Student: A tryptophan stands out at this site on a Bacillota alcohol dehydrogenase catalytic domain-containing protein.

The target, possibly a single domain, is: MKATKTMKAVVIDGITPASAVHLTDAPVPRVRPGWVLVRVKAFGLNHSEQILRLEEITEGYIQKPVIPGIECVGVLEDPSDTGWQKGQTVVALMGGMGRSFDGSYADYALLPARPPRHAARRRAHRIRLPHRRPRRAIRPR

The starting minibinder is: QLPFDFSAEDFLIPLNDDDDDDESEAEVDVRLLQDGELVPYRVTIRVRLGPNPTITYKFVDEDGDEFTYTTPLVSLPELS

Predicted starting complex, target first:
């Protein structure tokens, strides 16, 4: 029999106001092909996590329950089959992290070496690009 | 706060560390989905650790226009 290692994480399963956010115990995930275990050192606090907790969590494409967090700085704990080395500093951002799969608000994160193809947020295409960007630069050529 | 959904083929990005340095960086080519089109950017990612840790993203498009985005970093104990 194997003992399951545990870690601290934020886990949400429905509409969660800031006052209800808390750390809980969760199992440390195990690697599988194409996925690495990252020991999380730091993450950003982004407006998108607030949107998730207060609104988006009800959408069908959100994993429930989920560990939030779309921005992760950490070190490889288990590089799986990637050929990278344990101890490598990595950054992961977005790609479905903290929405379609568990994110950075934990001691460890199990992350894909490449994002799942359906991870892009569908409604964010209109944001924040410089208004002075030429139309020709946007068009394929 | 990130200004966009990031849809790149390279999701997990190794940073180059210097043991004598509290900064790490990498440069990657990405494509961002904008108005239904994939637009190429070169992105420099820089992590600065220390008393006010941050992560900075500098995006440069094909025309050489650039913008930068910096986010402060926290750790899990800081949420408790």
């Amino acid at each position: 029999m194997k003992a399951t290692k545990t870690m601290k994480a934020v886990v949400i399963d429905g509409i969660t106001p800031a006052s209800a956010v808390h750390l809980t115990d969760a199992p440390v995930p195990r690697v599988r092909p194409g996925w690495v275990l990252v020991r999380v050192k730091a993450f950003g606090l982004n407006h998108s996590e607030q949107i998730l907790r207060l609104e988006e969590i009800t959408e069908g494409y959100i994993q429930k329950p989920v560990i939030p967090g779309i921005e992760c700085v950490g070190v490889l704990e288990d590089p799986s089959d990637t050929g990278w080395q344990k101890g490598q500093t990595v950054v992961a951002l977005m790609g479905g992290m903290g929405r379609s799969f568990d994110g950075s608000y934990a001691d460890y994160a199990l992350l894909p070496a490449r994002p799942p193809r359906h991870a892009a947020r569908r409604r964010a295409h209109r944001i924040r690009l410089p208004h002075r960007r030429p139309r020709r630069a946007i068009r394929p050529r | 706060q990130l200004p966009f959904d990031f849809s790149a083929e390279d999701f997990l990005i190794p940073l180059n560390d210097d043991d004598d340095d509290d900064e790490s960086e990498a440069e990657v080519d990405v494509r961002l989905l904008q108005d239904g089109e994939l637009v190429p950017y070169r992105v420099t990612i820089r992590v600065r650790l220390g008393p006010n840790p941050t992560i900075t993203y500098k995006f440069v498009d094909e025309d050489g226009d650039e913008f930068t985005y910096t986010t402060p970093l926290v750790s899990l104990p800081e949420l408790s």

Tutor: All structures and outcomes here are computed rather than measured, so real binding may differ. Each design is compared with the parent, the best so far, and only an improvement replaces it.

Student: How do Thr71 to Ser and Leu73 to Trp affect the bound state?

Tutor: It is predicted to be destabilised. Binder Leu73, in a loop, rests against target Ala42, Phe43 and Val73. Tryptophan reaches more residues but may crowd the site, while serine only grazes target Gly44. Either mutation could be responsible.

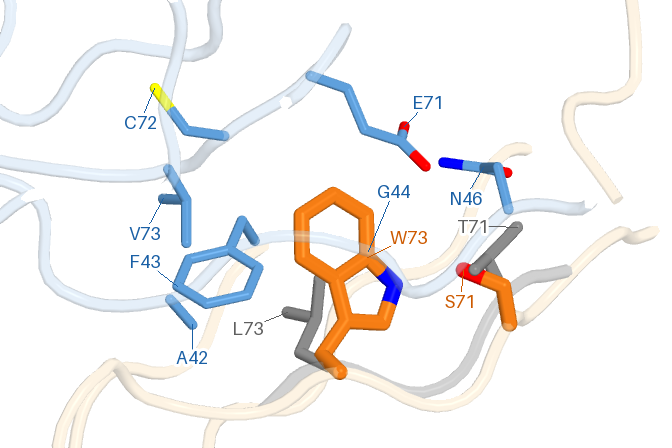
Leu73 to Trp and Thr71 to Ser, with old side chains gray, new ones orange, and target residues including Phe43 and Val73 blue. Throughout, dashed lines are the polar contacts of just the one model drawn; the text follows the consensus of the predictions, so the two can differ.

Student: Are Phe11 to Asn and Val47 to Leu tolerated without loss of affinity?

Tutor: Yes, predicted affinity is about unchanged. Binder loop position 11 trades broad packing around target Leu93, Met94 and Phe101 for hydrogen bonds to the Leu93 and Met94 backbone, which may compensate. Binder Leu47 still meets target Val73.

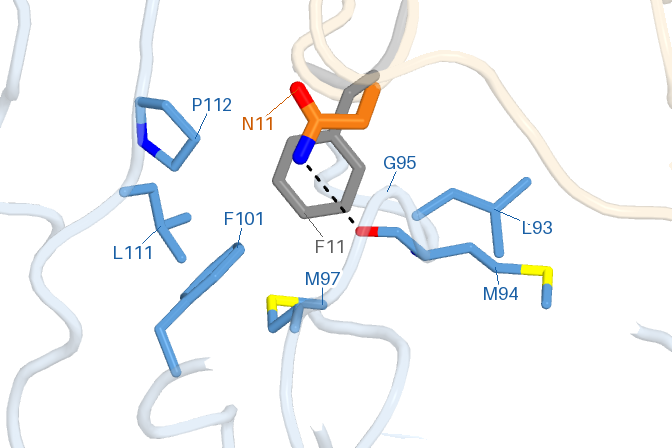
Phe11 to Asn beside target Leu93, Met94 and Phe101.

Student: Is Glu9 to Asp with Glu37 to Arg better, worse or the same as the parent?

Tutor: About the same, by prediction. Binder position 9 only brushes the target, and position 37 makes no lasting contact with either charge.

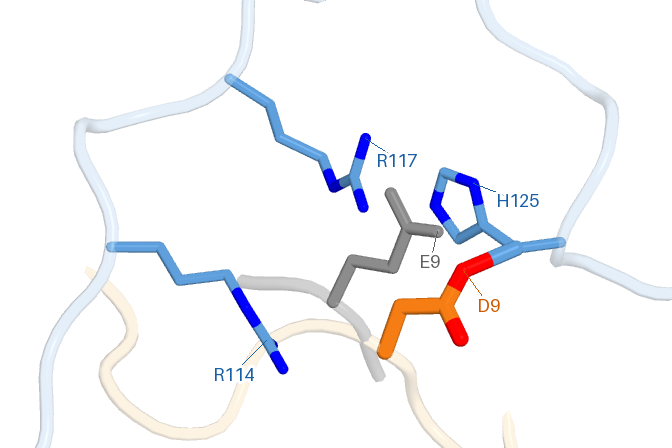
Glu9 to Asp with target Arg114, Arg117 and His125.

Student: What's the verdict on Leu2 to Asp and Leu15 to Arg?

Tutor: Unfavourable, with far weaker binding expected. In the parent, Leu2 touches target Met94, while Leu15 lies against target Thr89 and Val91. With both loop leucines replaced, the binder cannot be placed reliably. Charge probably suits at least one of these largely nonpolar contacts poorly.

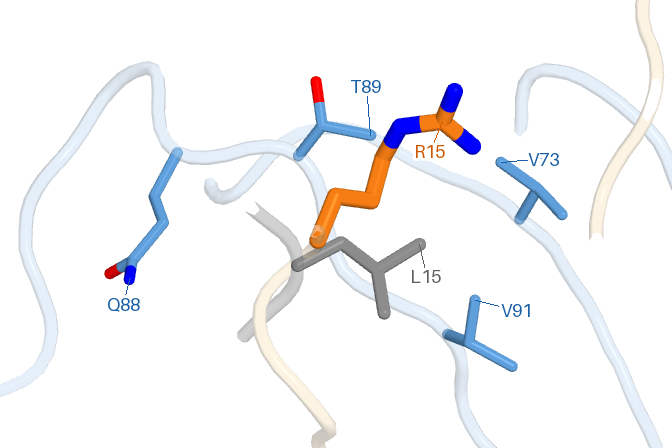
Leu15 to Arg with target Gln88, Thr89 and Val91.

Student: What do Phe4 to Pro and Phe6 to Leu do to the bound state?

Tutor: It is essentially unaltered in the model. Binder position 4 hardly engages either way. Leucine at loop position 6 loses target Leu93 but keeps Met94 and adds His125 and Arg126, perhaps an even exchange.

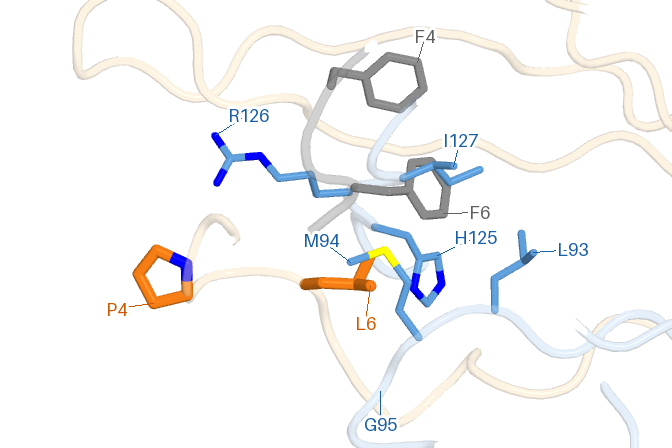
Phe4 to Pro and Phe6 to Leu near target Met94 and Arg126, with the old binder overlaid on the new pose.

Student: Does affinity survive Ser7 to Tyr and Leu76 to Trp intact?

Tutor: No, predicted affinity drops. Binder position 7 stays unengaged. Its loop residue Leu76 nestles among target Lys8, Leu23, Phe43 and Tyr105. Tryptophan adds hydrogen bonds but loses Lys8, and binder Leu79 leaves target Tyr105, suggesting that the bulk disturbs nearby packing.

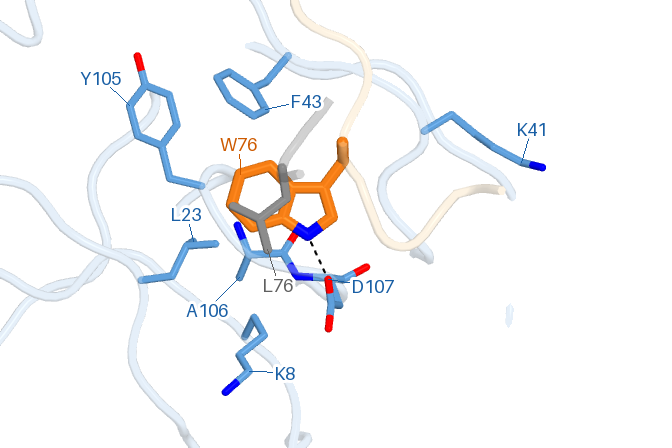
Leu76 to Trp among target Leu23, Phe43 and Tyr105.

Student: How does Asp5 to Tyr with Ile45 to Phe compare with the parent?

Tutor: Worse, as modelled. Binder Tyr5 gains contacts with target Arg121 and Arg123, while strand position 45 switches from target Val91 to Leu93. The contacts don't clearly explain the decline.

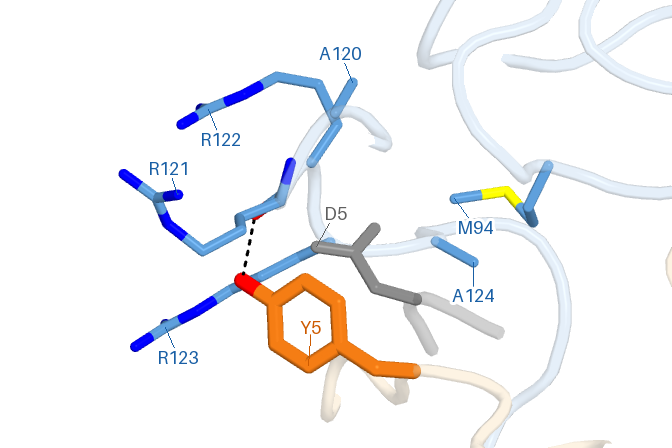
Asp5 to Tyr near target Arg121 and Arg123.

Student: And the verdict on Glu37 to Gln and Leu76 to Pro?

Tutor: Unfavourable, with weaker predicted binding. Binder Gln37 scarcely reaches the target. Proline leaves the target's Leu23, Phe43 and Tyr105 patch for Val40 and Lys41, plausibly because its compact ring restricts the loop and lacks leucine's reach.

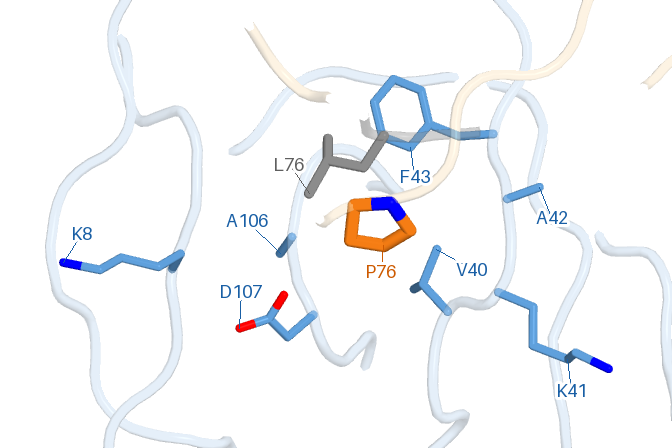
Leu76 to Pro with target Val40, Lys41 and Phe43.

Student: How would you characterise the impact of Ile13 to Tyr and Leu76 to Gly?

Tutor: The modelled bound state is destabilised. Binder Tyr13 keeps the backbone hydrogen bond to target Val91 and adds contact with Leu93. Glycine, having no side chain, gives up nearly all the packing at position 76, the likelier cause.

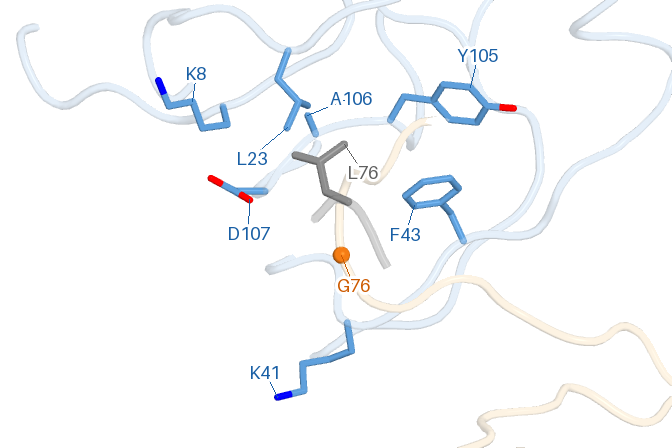
Leu76 to Gly with target Leu23, Phe43 and Tyr105.

Student: Are Phe4 to Met and Ile13 to Arg tolerated?

Tutor: No, some computed affinity is lost. Binder Met4 reaches target Leu129, and Arg13 keeps the backbone pairing with target Val91. However, binder Pro14 and Leu15 both lose target Gln88, so this strand and the following loop may sit less snugly.

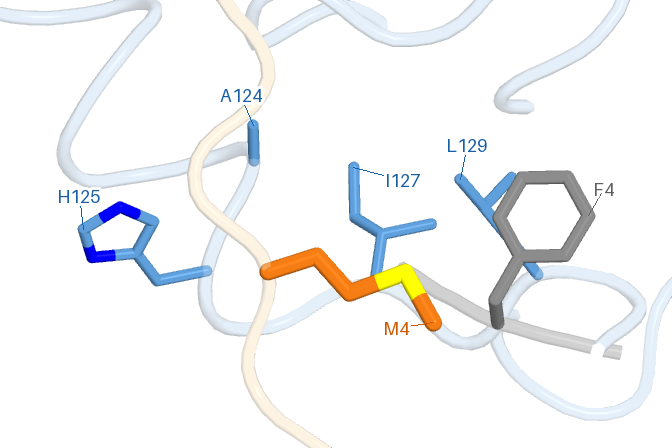
Phe4 to Met near target Ile127 and Leu129, with the old binder overlaid on the new pose.

Student: Is Val47 to Ile with Ile55 to Val better, worse or the same?

Tutor: Worse, the prediction says. Both lie in binder strands. Position 47 still touches target Val73, but the shorter Val55 loses target Val91. Even conservative mutations may leave a gap in hydrophobic packing.

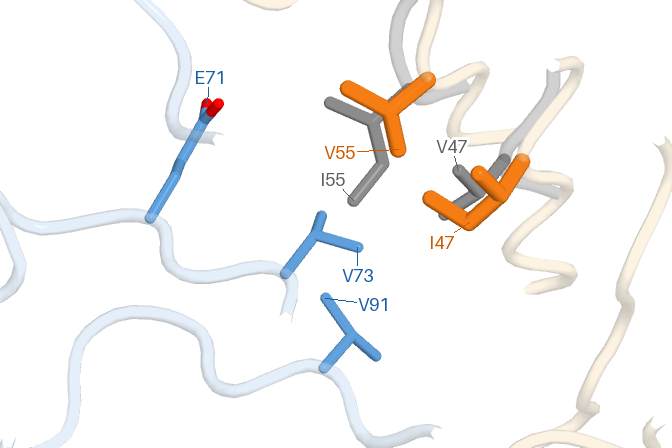
Val47 to Ile and Ile55 to Val with target Glu71, Val73 and Val91.

Student: What's the verdict on Ala8 to Val, Phe11 to Leu and Leu12 to Ile?

Tutor: Favourable: predicted binding improves, and this becomes the parent. Binder Val8 gains contact with target Ala120. Leucine at 11 keeps much of phenylalanine's packing and adds a backbone hydrogen bond to target Leu93, while binder Ile12 stays against target Trp84 and Val90. Combining packing with backbone pairing may help, though no mutation is isolated.

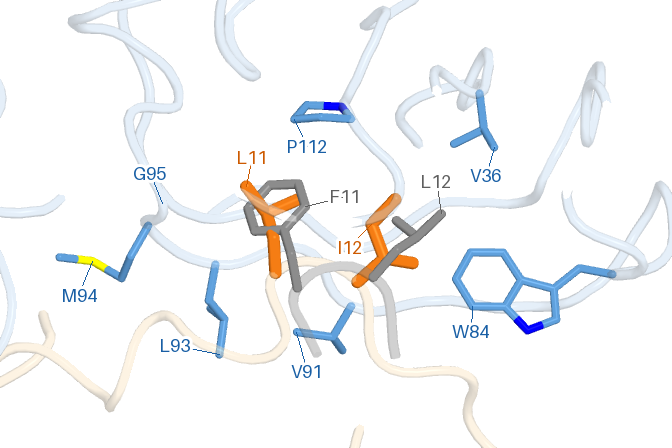
Phe11 to Leu and Leu12 to Ile with target Trp84, Leu93 and Pro112.

Student: How does the bound state respond to Ser24 to Phe and Pro72 to Thr?

Tutor: It is predicted to be stabilised, so both strand mutations carry forward. Binder Phe24 lies against target Thr89, which serine only skimmed. Binder position 72 remains at the fringe of target Phe43 and Gly44. The larger contact surface or a freer backbone could account for the gain.

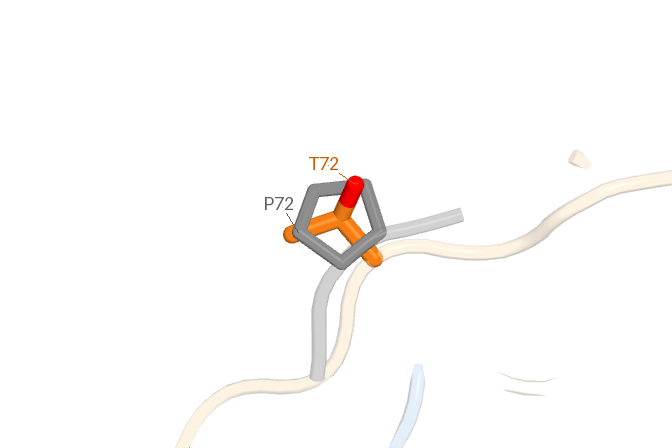
Pro72 to Thr, with no target residue near enough to draw.

Student: Are Leu11 to Ala and Asp61 to Glu tolerated without loss?

Tutor: Yes, expected affinity is about unchanged, and the parent stays. Binder Ala11 exchanges packing against target Leu93 for Pro115 but retains the backbone hydrogen bond, which may matter more than side-chain size. Binder position 61 moves its salt bridge from target Arg136 to Arg132.

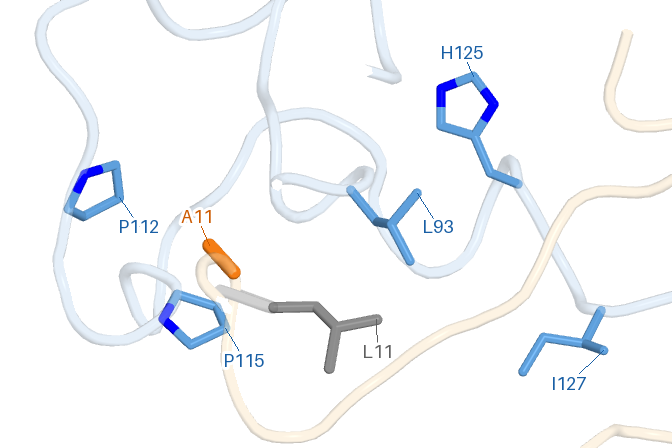
Leu11 to Ala with target Leu93, Pro112 and Pro115.

Student: Where does Ile13 to Val with Leu15 to Tyr stand against the parent?

Tutor: Far worse, as computed. Binder Val13 still pairs with target Val91. Tyrosine at 15 holds target Thr89 but loses the hydrogen bond to Gln88 and the packing against Val90 and Val91. Its ring may not fit where leucine does, though both mutations could contribute.

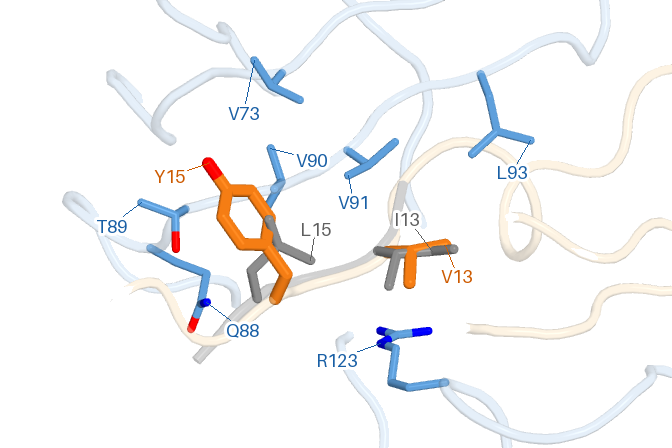
Ile13 to Val and Leu15 to Tyr with target Gln88, Thr89, Val90 and Val91.

Student: Your verdict on Ile12 to Lys and Asp29 to Glu?

Tutor: Unfavourable, with much weaker predicted binding. No dependable bound arrangement emerges. In the parent, Asp29 has no stable contact, whereas Ile12 sits against target Trp84, Val90 and Leu111. Putting a charge in that hydrophobic patch is the probable cost.

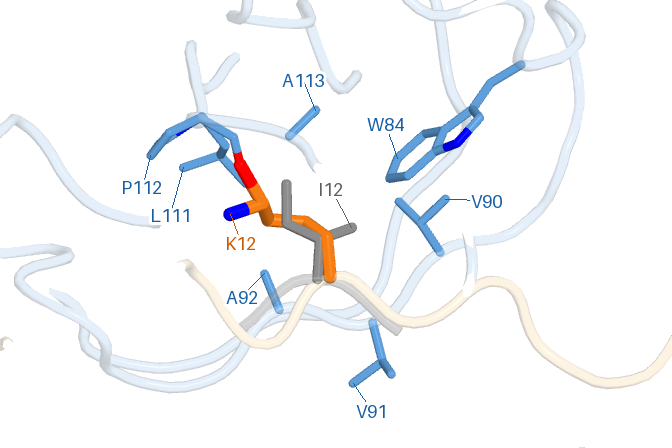
Ile12 to Lys with target Trp84, Val90 and Leu111.

Student: What is the impact of Asp10 to Asn and Ser75 to Thr?

Tutor: The modelled bound state is stabilised, and both mutations are kept. These binder loop positions touch the target only lightly, before and after, so the contacts don't explain the gain.

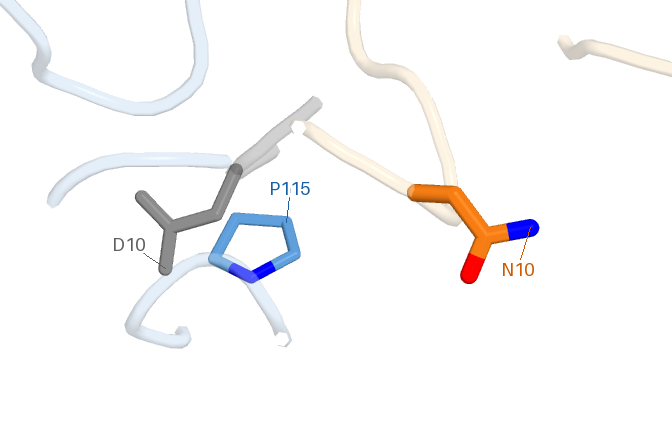
Asp10 to Asn near target Pro115, with the old binder overlaid on the new pose.

Student: Which design is best overall?

Tutor: That last one, predicted to be far better than the start, with a confidently modelled interface. It carries Ala8 to Val, Asp10 to Asn, Phe11 to Leu, Leu12 to Ile, Ser24 to Phe, Pro72 to Thr and Ser75 to Thr.

Its sequence is: QLPFDFSVENLIIPLNDDDDDDEFEAEVDVRLLQDGELVPYRVTIRVRLGPNPTITYKFVDEDGDEFTYTTTLVTLPELS

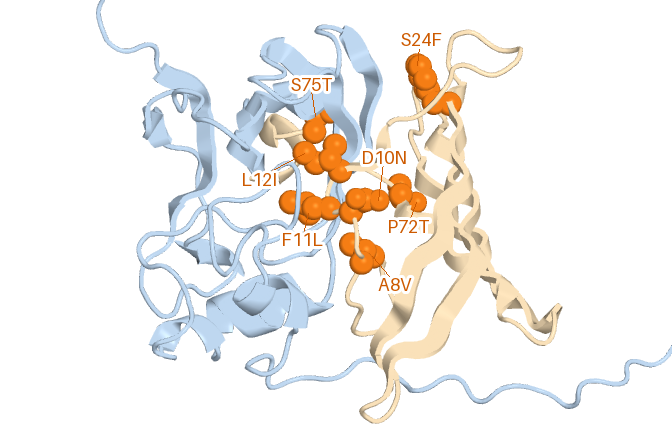
The final complex, with the target pale blue, the binder pale orange, and side chains differing from the start as orange spheres.

Student: So what does this target want from a binder?

Tutor: The predictions favour backbone pairing supported by aliphatic side chains, in two stretches. In the first, binder positions 11, 13 and 15 pair with target Leu93, Val91 and Thr89. Isoleucine or leucine at 12 covers target Trp84, with isoleucine preferred at 13 and leucine at 15. Position 11 accepts smaller residues when its backbone bond is present.

In the second, binder Val74 pairs with target Phe43, while binder Leu73, Leu76 and Leu79 pack around that residue. Between the stretches, the favoured binder keeps Val47 and Ile55 and adds Phe24 against target Thr89.

Because the mutations come in groups, individual blame is an inference. Still, the predictions favour avoiding charge at binder positions 2, 12, 13 and 15, large aromatic rings at 15, 45, 73 and 76, and proline or glycine at 76.